Biochemist: What surface does this 65-residue minibinder cover on its target, a bacterial heme-binding protein?

Target: MATTPTVSPASLSLSAATRIATLAVNNCAQLGYHVSVTVVDRSGVTLAVARSESAGPHTLGASLGKAFTSASARNLTSEIARNLPGNPGLADIPGYLILAGGAPIRVNGAVVGAVGVGGAPSGMIDEKCGLDATAAVLGQ

Starting binder: NRPSPMEFFKKPFDFSGATLLDDTEKYQVFAKQGNIVIYSKKAKFVVLAVKDTDENKEIALELVQ

A model of the two together, with the target as the first chain:
Amino acid sequence: MATTPTVSPASLSLSAATRIATLAVNNCAQLGYHVSVTVVDRSGVTLAVARSESAGPHTLGASLGKAFTSASARNLTSEIARNLPGNPGLADIPGYLILAGGAPIRVNGAVVGAVGVGGAPSGMIDEKCGLDATAAVLGQ
Amino acid sequence: NRPSPMEFFKKPFDFSGATLLDDTEKYQVFAKQGNIVIYSKKAKFVVLAVKDTDENKEIALELVQ
């Protein structure tokens, strides 16, 4: 079988990323929480960012770090955090932020991007805001 | 030469050099440095779509109502 030198993997569209970011910040706002949301493609490149006027200064960077981590590890950052004691070197990867609130975005079984949310009282709330937004946009 | 989206979100939100595209009771829409920026007056948040396309503008406007 011939080997080609290139691949064209599916990656999240800018349109879907914008919808996800907007819904995630609004989902948390409806719960009374002021967050930042970052949506990245499969390569960890930022496609869309949403930020509440009242989101704390740390939330912008946290949303990016959680999205980047989730895209890279292809898993919920809450699950990565649970497994950290068995693999502590993960915390040293540049750009990783191993805190709950990051979730991969999957289409047809493939991770095409990730969403990261920062600013809710717990990272599990952050995660739910992002997961619910992703499910709504993708019809899942 | 796209500046980092994170630079735009430093407070206060910096709309200098932005082109106002729409201004309604509920939202303002700007084009800035190749991005679409939507401010939701109703819910007090800002959305930045990293690429300035008519499709992304319309989608973001529908969602910030």

Structural biologist: The surface in question is a stretch of beta sheet with its neighbouring helices and loops. The starting binder, our first working design, has no reliable placement there. All structures and binding outcomes here are computed, and none has been measured.

Biochemist: Do the binder changes F9Q and L63E reduce predicted binding?

Structural biologist: Yes, they reduce it. Each binder helix trades a hydrophobic side chain for a polar or charged one. Neither version docks reliably, so contacts cannot explain the drop.

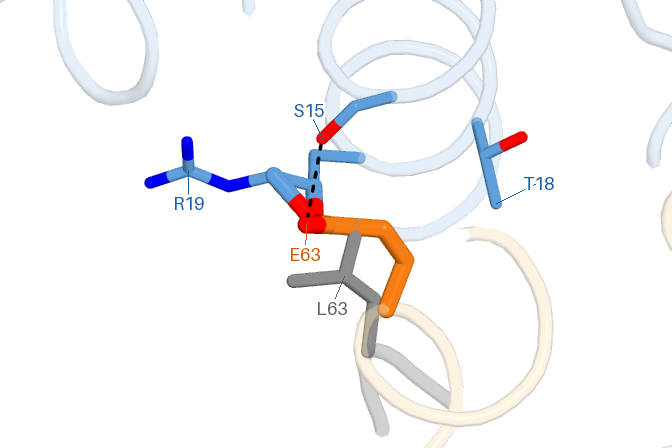
Binder change L63E, old side chain gray and new orange, is overlaid on the variant's pose near target S15, T18 and R19 in blue. These views use one predicted model apiece and draw its polar contacts as dashes; some don't hold up in repeat predictions, and the text doesn't count them.

Biochemist: Tell me what F9H with V50G does to predicted affinity.

Structural biologist: Lowers it. Histidine puts a more polar ring in the binder's first helix, and glycine may loosen its fourth strand. That is only chemical inference, since the placement stays uncertain.

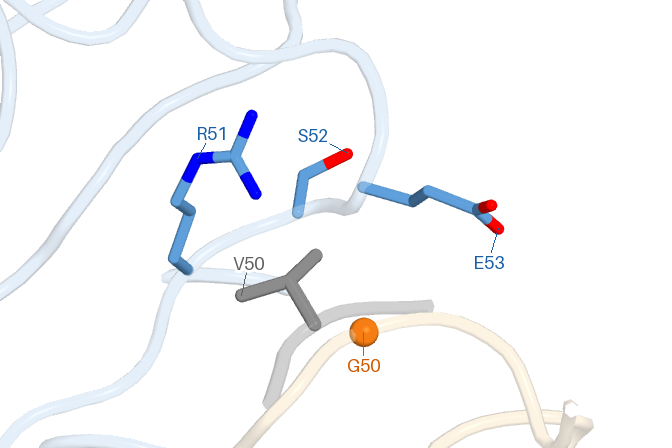
V50G is overlaid near target R51, S52 and E53.

Biochemist: Can you tell me whether F9S, K11E and L63E improve or worsen binding?

Structural biologist: They worsen it in the prediction. The binder loses two hydrophobic side chains and reverses a loop charge, with no dependable interface to show which matters.

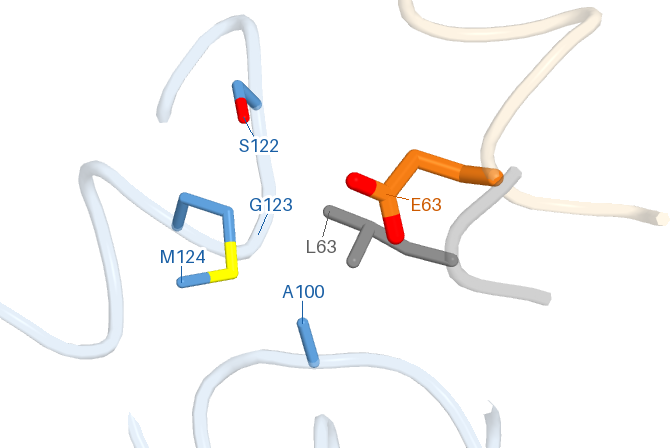
L63E is overlaid near target A100, S122 and M124.

Biochemist: Does combining A49T, V50L and A60N reduce binding?

Structural biologist: Yes, computed binding falls. Two side chains grow on the binder's fourth strand, and its second helix gains an amide. Without a settled position on the target, the cause remains open.

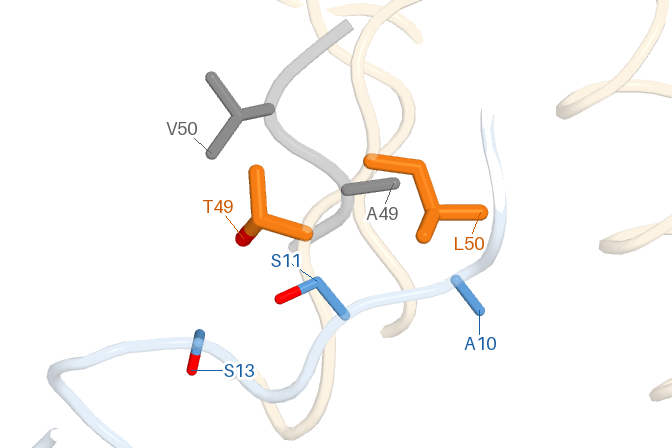
V50L and A49T are overlaid near target A10, S11 and S13.

Biochemist: What do Y39G and L63F do to affinity?

Structural biologist: They leave predicted affinity about unchanged. Where no contact could be assigned before, binder F63 now rests against target T22, while binder G39 has no consistent partner. The new contact brings no net gain, so the starting sequence remains the working design.

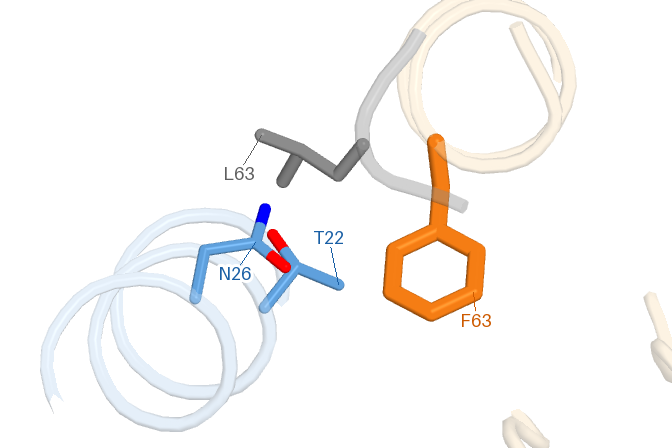
L63F is overlaid near target T22 and N26.

Biochemist: Do S16E, T19I and F45G improve or worsen binding?

Structural biologist: They worsen modelled binding. A binder loop gains a charge, the first strand becomes more hydrophobic, and the fourth loses an aromatic ring. Glycine could destabilize that strand, but the docking is too uncertain to say.

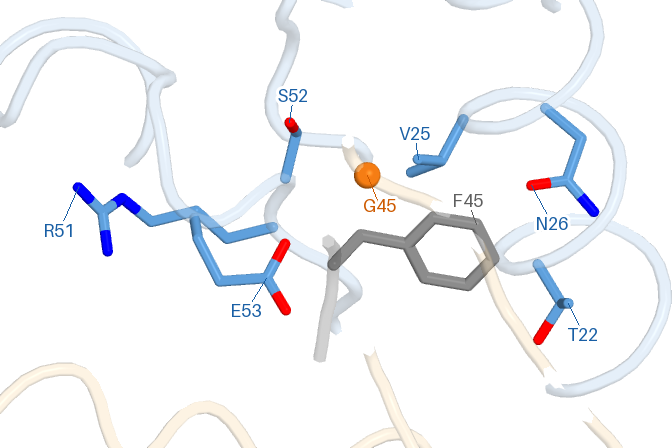
F45G is shown with target T22, V25, N26 and R51.

Biochemist: Does the variant with F9L, F13L and A49R reduce binding?

Structural biologist: Yes, it is predicted to. The leucines keep hydrophobic character without the flat rings, and arginine adds a long, charged side chain to the binder's fourth strand. No trustworthy contacts separate those effects.

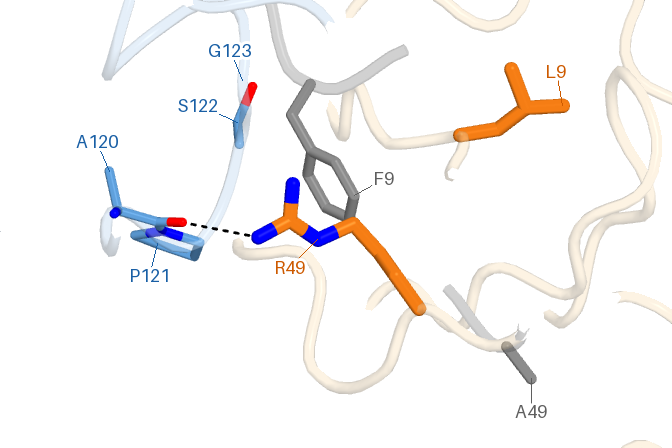
F9L and A49R are overlaid near target A120, P121 and S122.

Biochemist: Tell me what P3E, F45I and K51P do to affinity.

Structural biologist: They leave computed affinity roughly where it is. Isoleucine generally suits a strand and proline generally disrupts one, but the binder still finds no definite seat. None of the changes so far is carried forward.

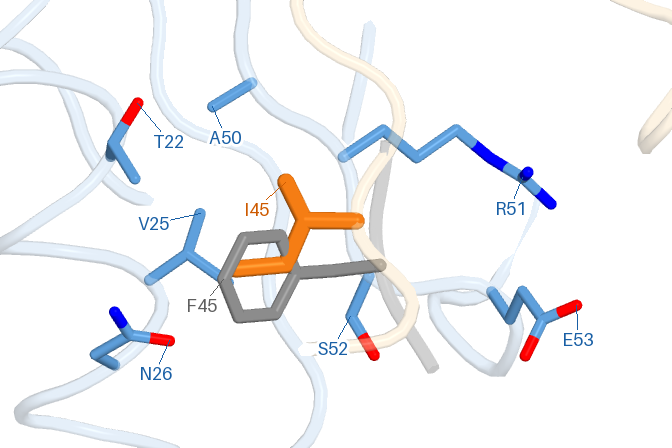
F45I is shown with target T22, V25, N26 and R51.

Biochemist: Can you tell me whether A49V with K51I improves or worsens binding?

Structural biologist: It improves predicted binding, and this variant becomes the working design. The previously unplaced binder now has a defined position, with its V49 and I51 both against target L14. Both new side chains are beta-branched and hydrophobic, so they plausibly steady the fourth strand while covering that leucine. They arrive together, so neither gets the credit alone.

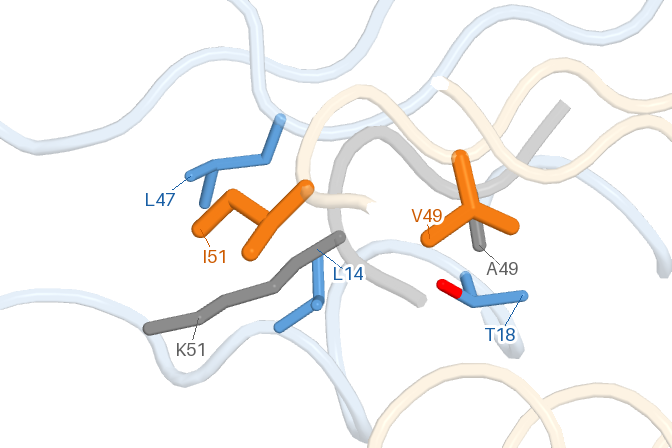
A49V and K51I are shown with target L14, T18 and L47.

Biochemist: On that background, do F9N and L48P reduce binding?

Structural biologist: Yes, predicted binding drops sharply. In the working design, binder F9 lies against target V49, R51 and L60 and makes a backbone hydrogen bond to that arginine. Binder L48 pairs backbone to backbone with target V49. The variant loses its defined placement, perhaps because asparagine cannot fill the ring's space and proline lacks the amide hydrogen used in strand pairing.

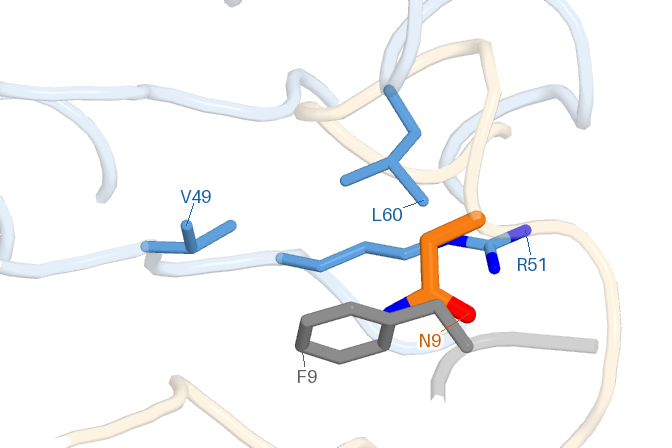
F9N is overlaid on the earlier pose near target V49, R51 and L60.

Biochemist: What do F9E and Y39E do to affinity?

Structural biologist: They lower modelled affinity greatly. Binder Y39 hydrogen-bonds to target E53 in the working design, so a glutamate there could repel its partner. The other glutamate puts a charge where binder F9 meets a largely hydrophobic patch. No reliable docking remains.

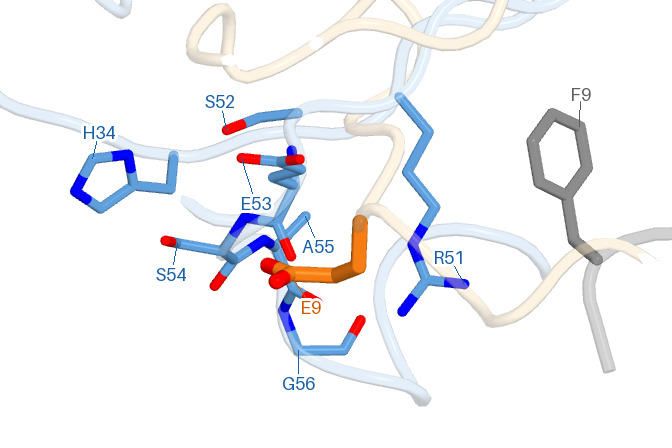
F9E is overlaid near target H34, R51 and E53.

Biochemist: Do P5W, V46W and L48N improve or worsen binding?

Structural biologist: They worsen it severely, by the prediction. Beforehand, binder P5 touches target V49, while binder V46 and L48 pair with the backbones of target R51 and V49. Afterwards, no interface can be assigned. Two tryptophans may be too bulky, and asparagine is a poor strand former.

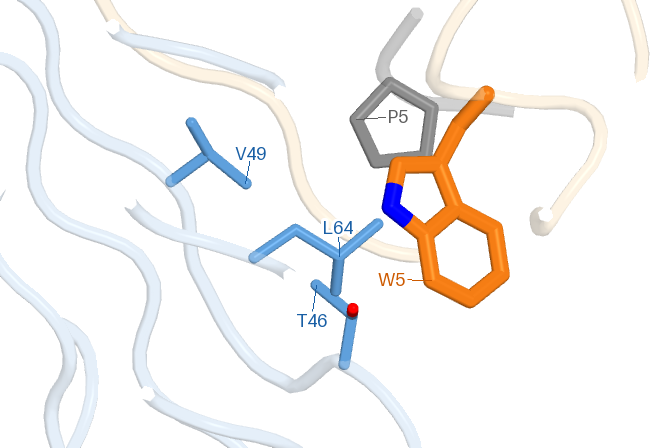
P5W is shown with target T46, V49 and L64.

Biochemist: Does F13H with L63Y reduce binding?

Structural biologist: Yes, it reduces computed binding. The working design sets its F13 against target E53 and its L63 against target R19, a reminder that charged residues also offer carbon surfaces for packing. The more polar replacements may suit those surfaces less well, though the variant's placement is unresolved.

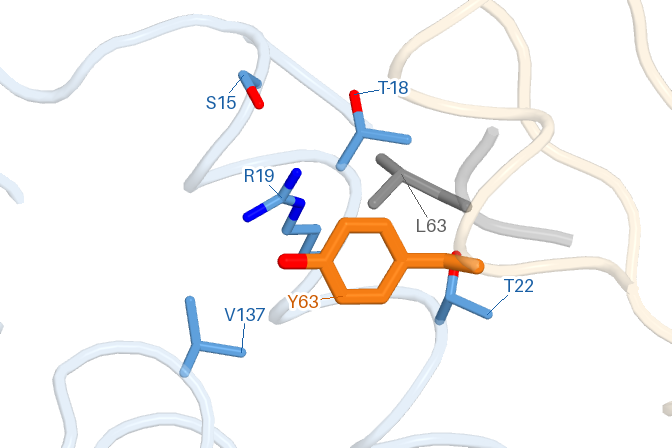
L63Y is overlaid near target T18, R19 and T22.

Biochemist: Tell me what F13R and Y39K do to affinity.

Structural biologist: They lower predicted affinity by a wide margin. Both original binder residues contact target E53, so positive charges might look attractive, yet the variant has no clear binding position. The rings may provide shape or internal support that flexible, charged chains cannot.

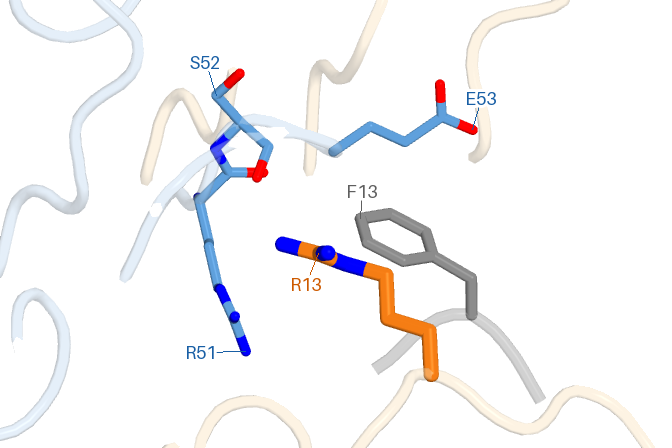
F13R is overlaid near target R51, S52 and E53.

Biochemist: Can you tell me whether P5L, A43Y and V46I improve or worsen binding?

Structural biologist: They worsen it in the model. In the working design, P5 meets target V49, A43 only grazes target N26, and V46 pairs with the backbone of target R51. All three side chains grow, so crowding is possible, but the variant docks too uncertainly to locate a clash.

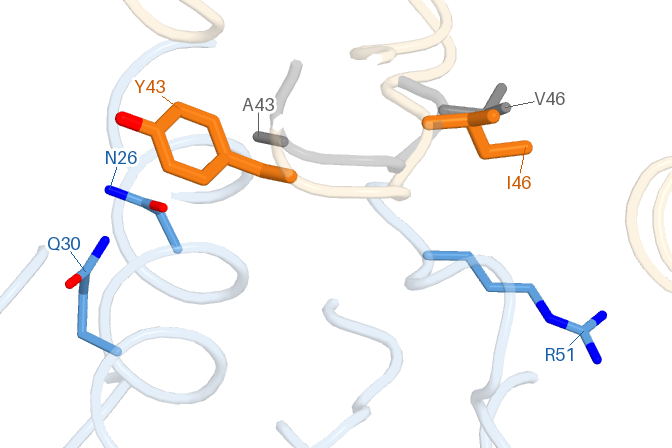
V46I and A43Y are shown with target N26, Q30 and R51.

Biochemist: Do F9E, F13W and N56L reduce binding?

Structural biologist: Yes, binding is expected to weaken. Binder F13 and N56 start out against target E53 and L14, respectively, and the variant has no dependable contacts to compare. Leucine might suit target L14, but any benefit could be outweighed by replacing the binder's well-packed F9 with a charge.

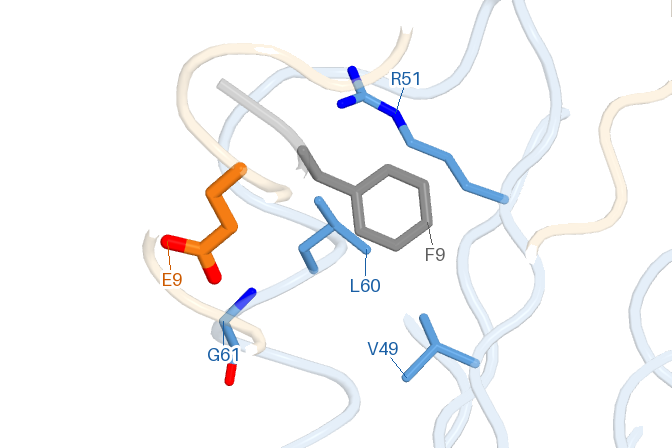
F9E is shown with target V49, R51 and L60.

Biochemist: What do K10Y, F45E and E55D do to affinity?

Structural biologist: They raise predicted affinity greatly, and all three enter the working design. Binder F45 lies against target T22, V25 and N26, whereas its replacement, E45, forms a salt bridge with target R51. Binder position 10 has no consistent partner before or after, and position 55 goes from none to brushing target S15.

The binder also shifts. Its M6 gains packing against target T38 and V49, and its S40 hydrogen-bonds to target E53. Binder F9 loses its backbone bond to target R51, while target E53 loses both its packing with binder F13 and its backbone pairing with binder K44. The salt bridge is an appealing explanation, but the other two changes and the repositioning may contribute.

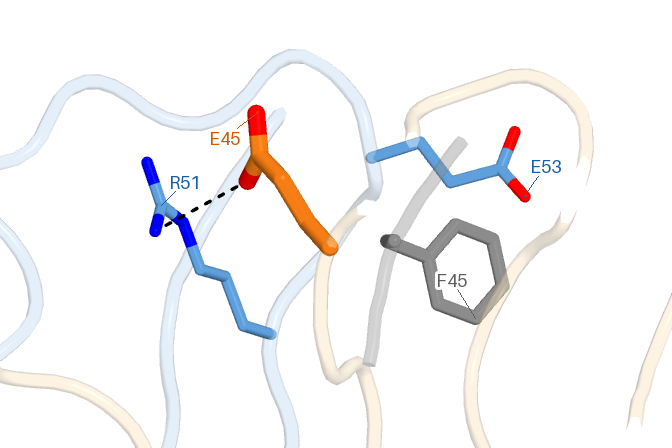
F45E is overlaid on the new pose near target R51 and E53.

Biochemist: Do P5Q, T53Y and E62Q improve or worsen binding from there?

Structural biologist: They worsen computed binding drastically, so they are not kept. In the working design, P5 rests on target T46, T53 lightly touches target L14, and E62 forms a salt bridge with target R19. The variant has no secure placement. Losing that negative charge or the rigid proline could be responsible, as could the added bulk of tyrosine.

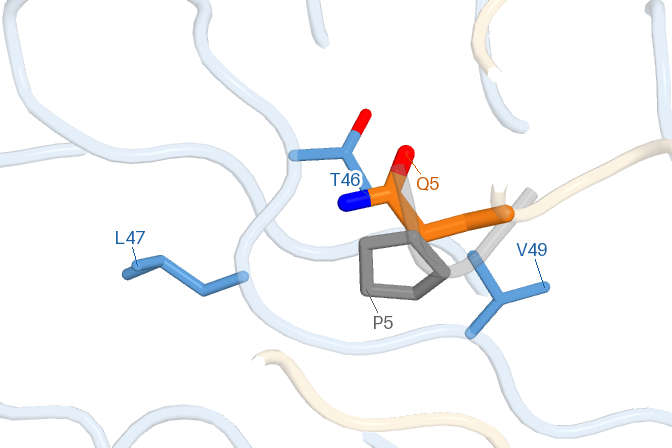
P5Q is shown with target T46, L47 and V49.

Biochemist: Which design comes out best overall?

Structural biologist: The one carrying K10Y, F45E, A49V, K51I and E55D. It is predicted to bind far better than the start, through a well-defined interface.

Its sequence is: NRPSPMEFFYKPFDFSGATLLDDTEKYQVFAKQGNIVIYSKKAKEVVLVVIDTDDNKEIALELVQ

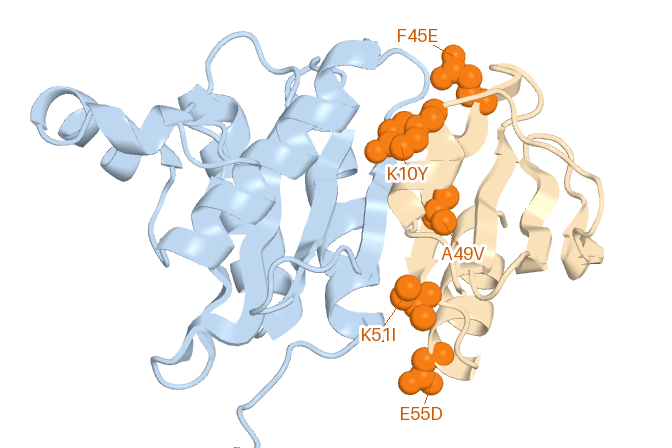
The whole final complex shows the target in pale blue and the binder in pale orange, with side chains that differ from the start as orange spheres.

Biochemist: So what does this target want from a binder?

Structural biologist: The predictions favor a strand that pairs with the target's sheet. Binder V47 and V49 bond to the backbones of target R51 and V49, one binder residue along from the earlier pairing. Hydrophobic side chains surround those bonds: binder L48 meets target T22 and A50, binder V50 meets target T18 and A48, and binder I51 meets target L14 and L47.

They also favor nonpolar packing from the binder's first helix, with P5 on target T46, M6 across target T38, V49, L60 and L64, and the F9 ring on target V49, R51 and L60. Every variant replacing binder P5 or F9 fares worse, although always alongside other changes.

The target's charged residues get polar partners. Binder E45 and E62 pair with target R51 and R19, and the binder's small S40 and A43 fit against target E53, the serine with a hydrogen bond. From the second helix, binder N56 hydrogen-bonds to target T18, while binder I59 covers target S15, T18 and R19.

The predictions argue against combinations that make binder position 9 polar, put proline or tryptophan into the paired stretch of strand, place charges at binder position 39, or neutralize binder E62. Since no variant makes just one change, each of those cautions is an inference.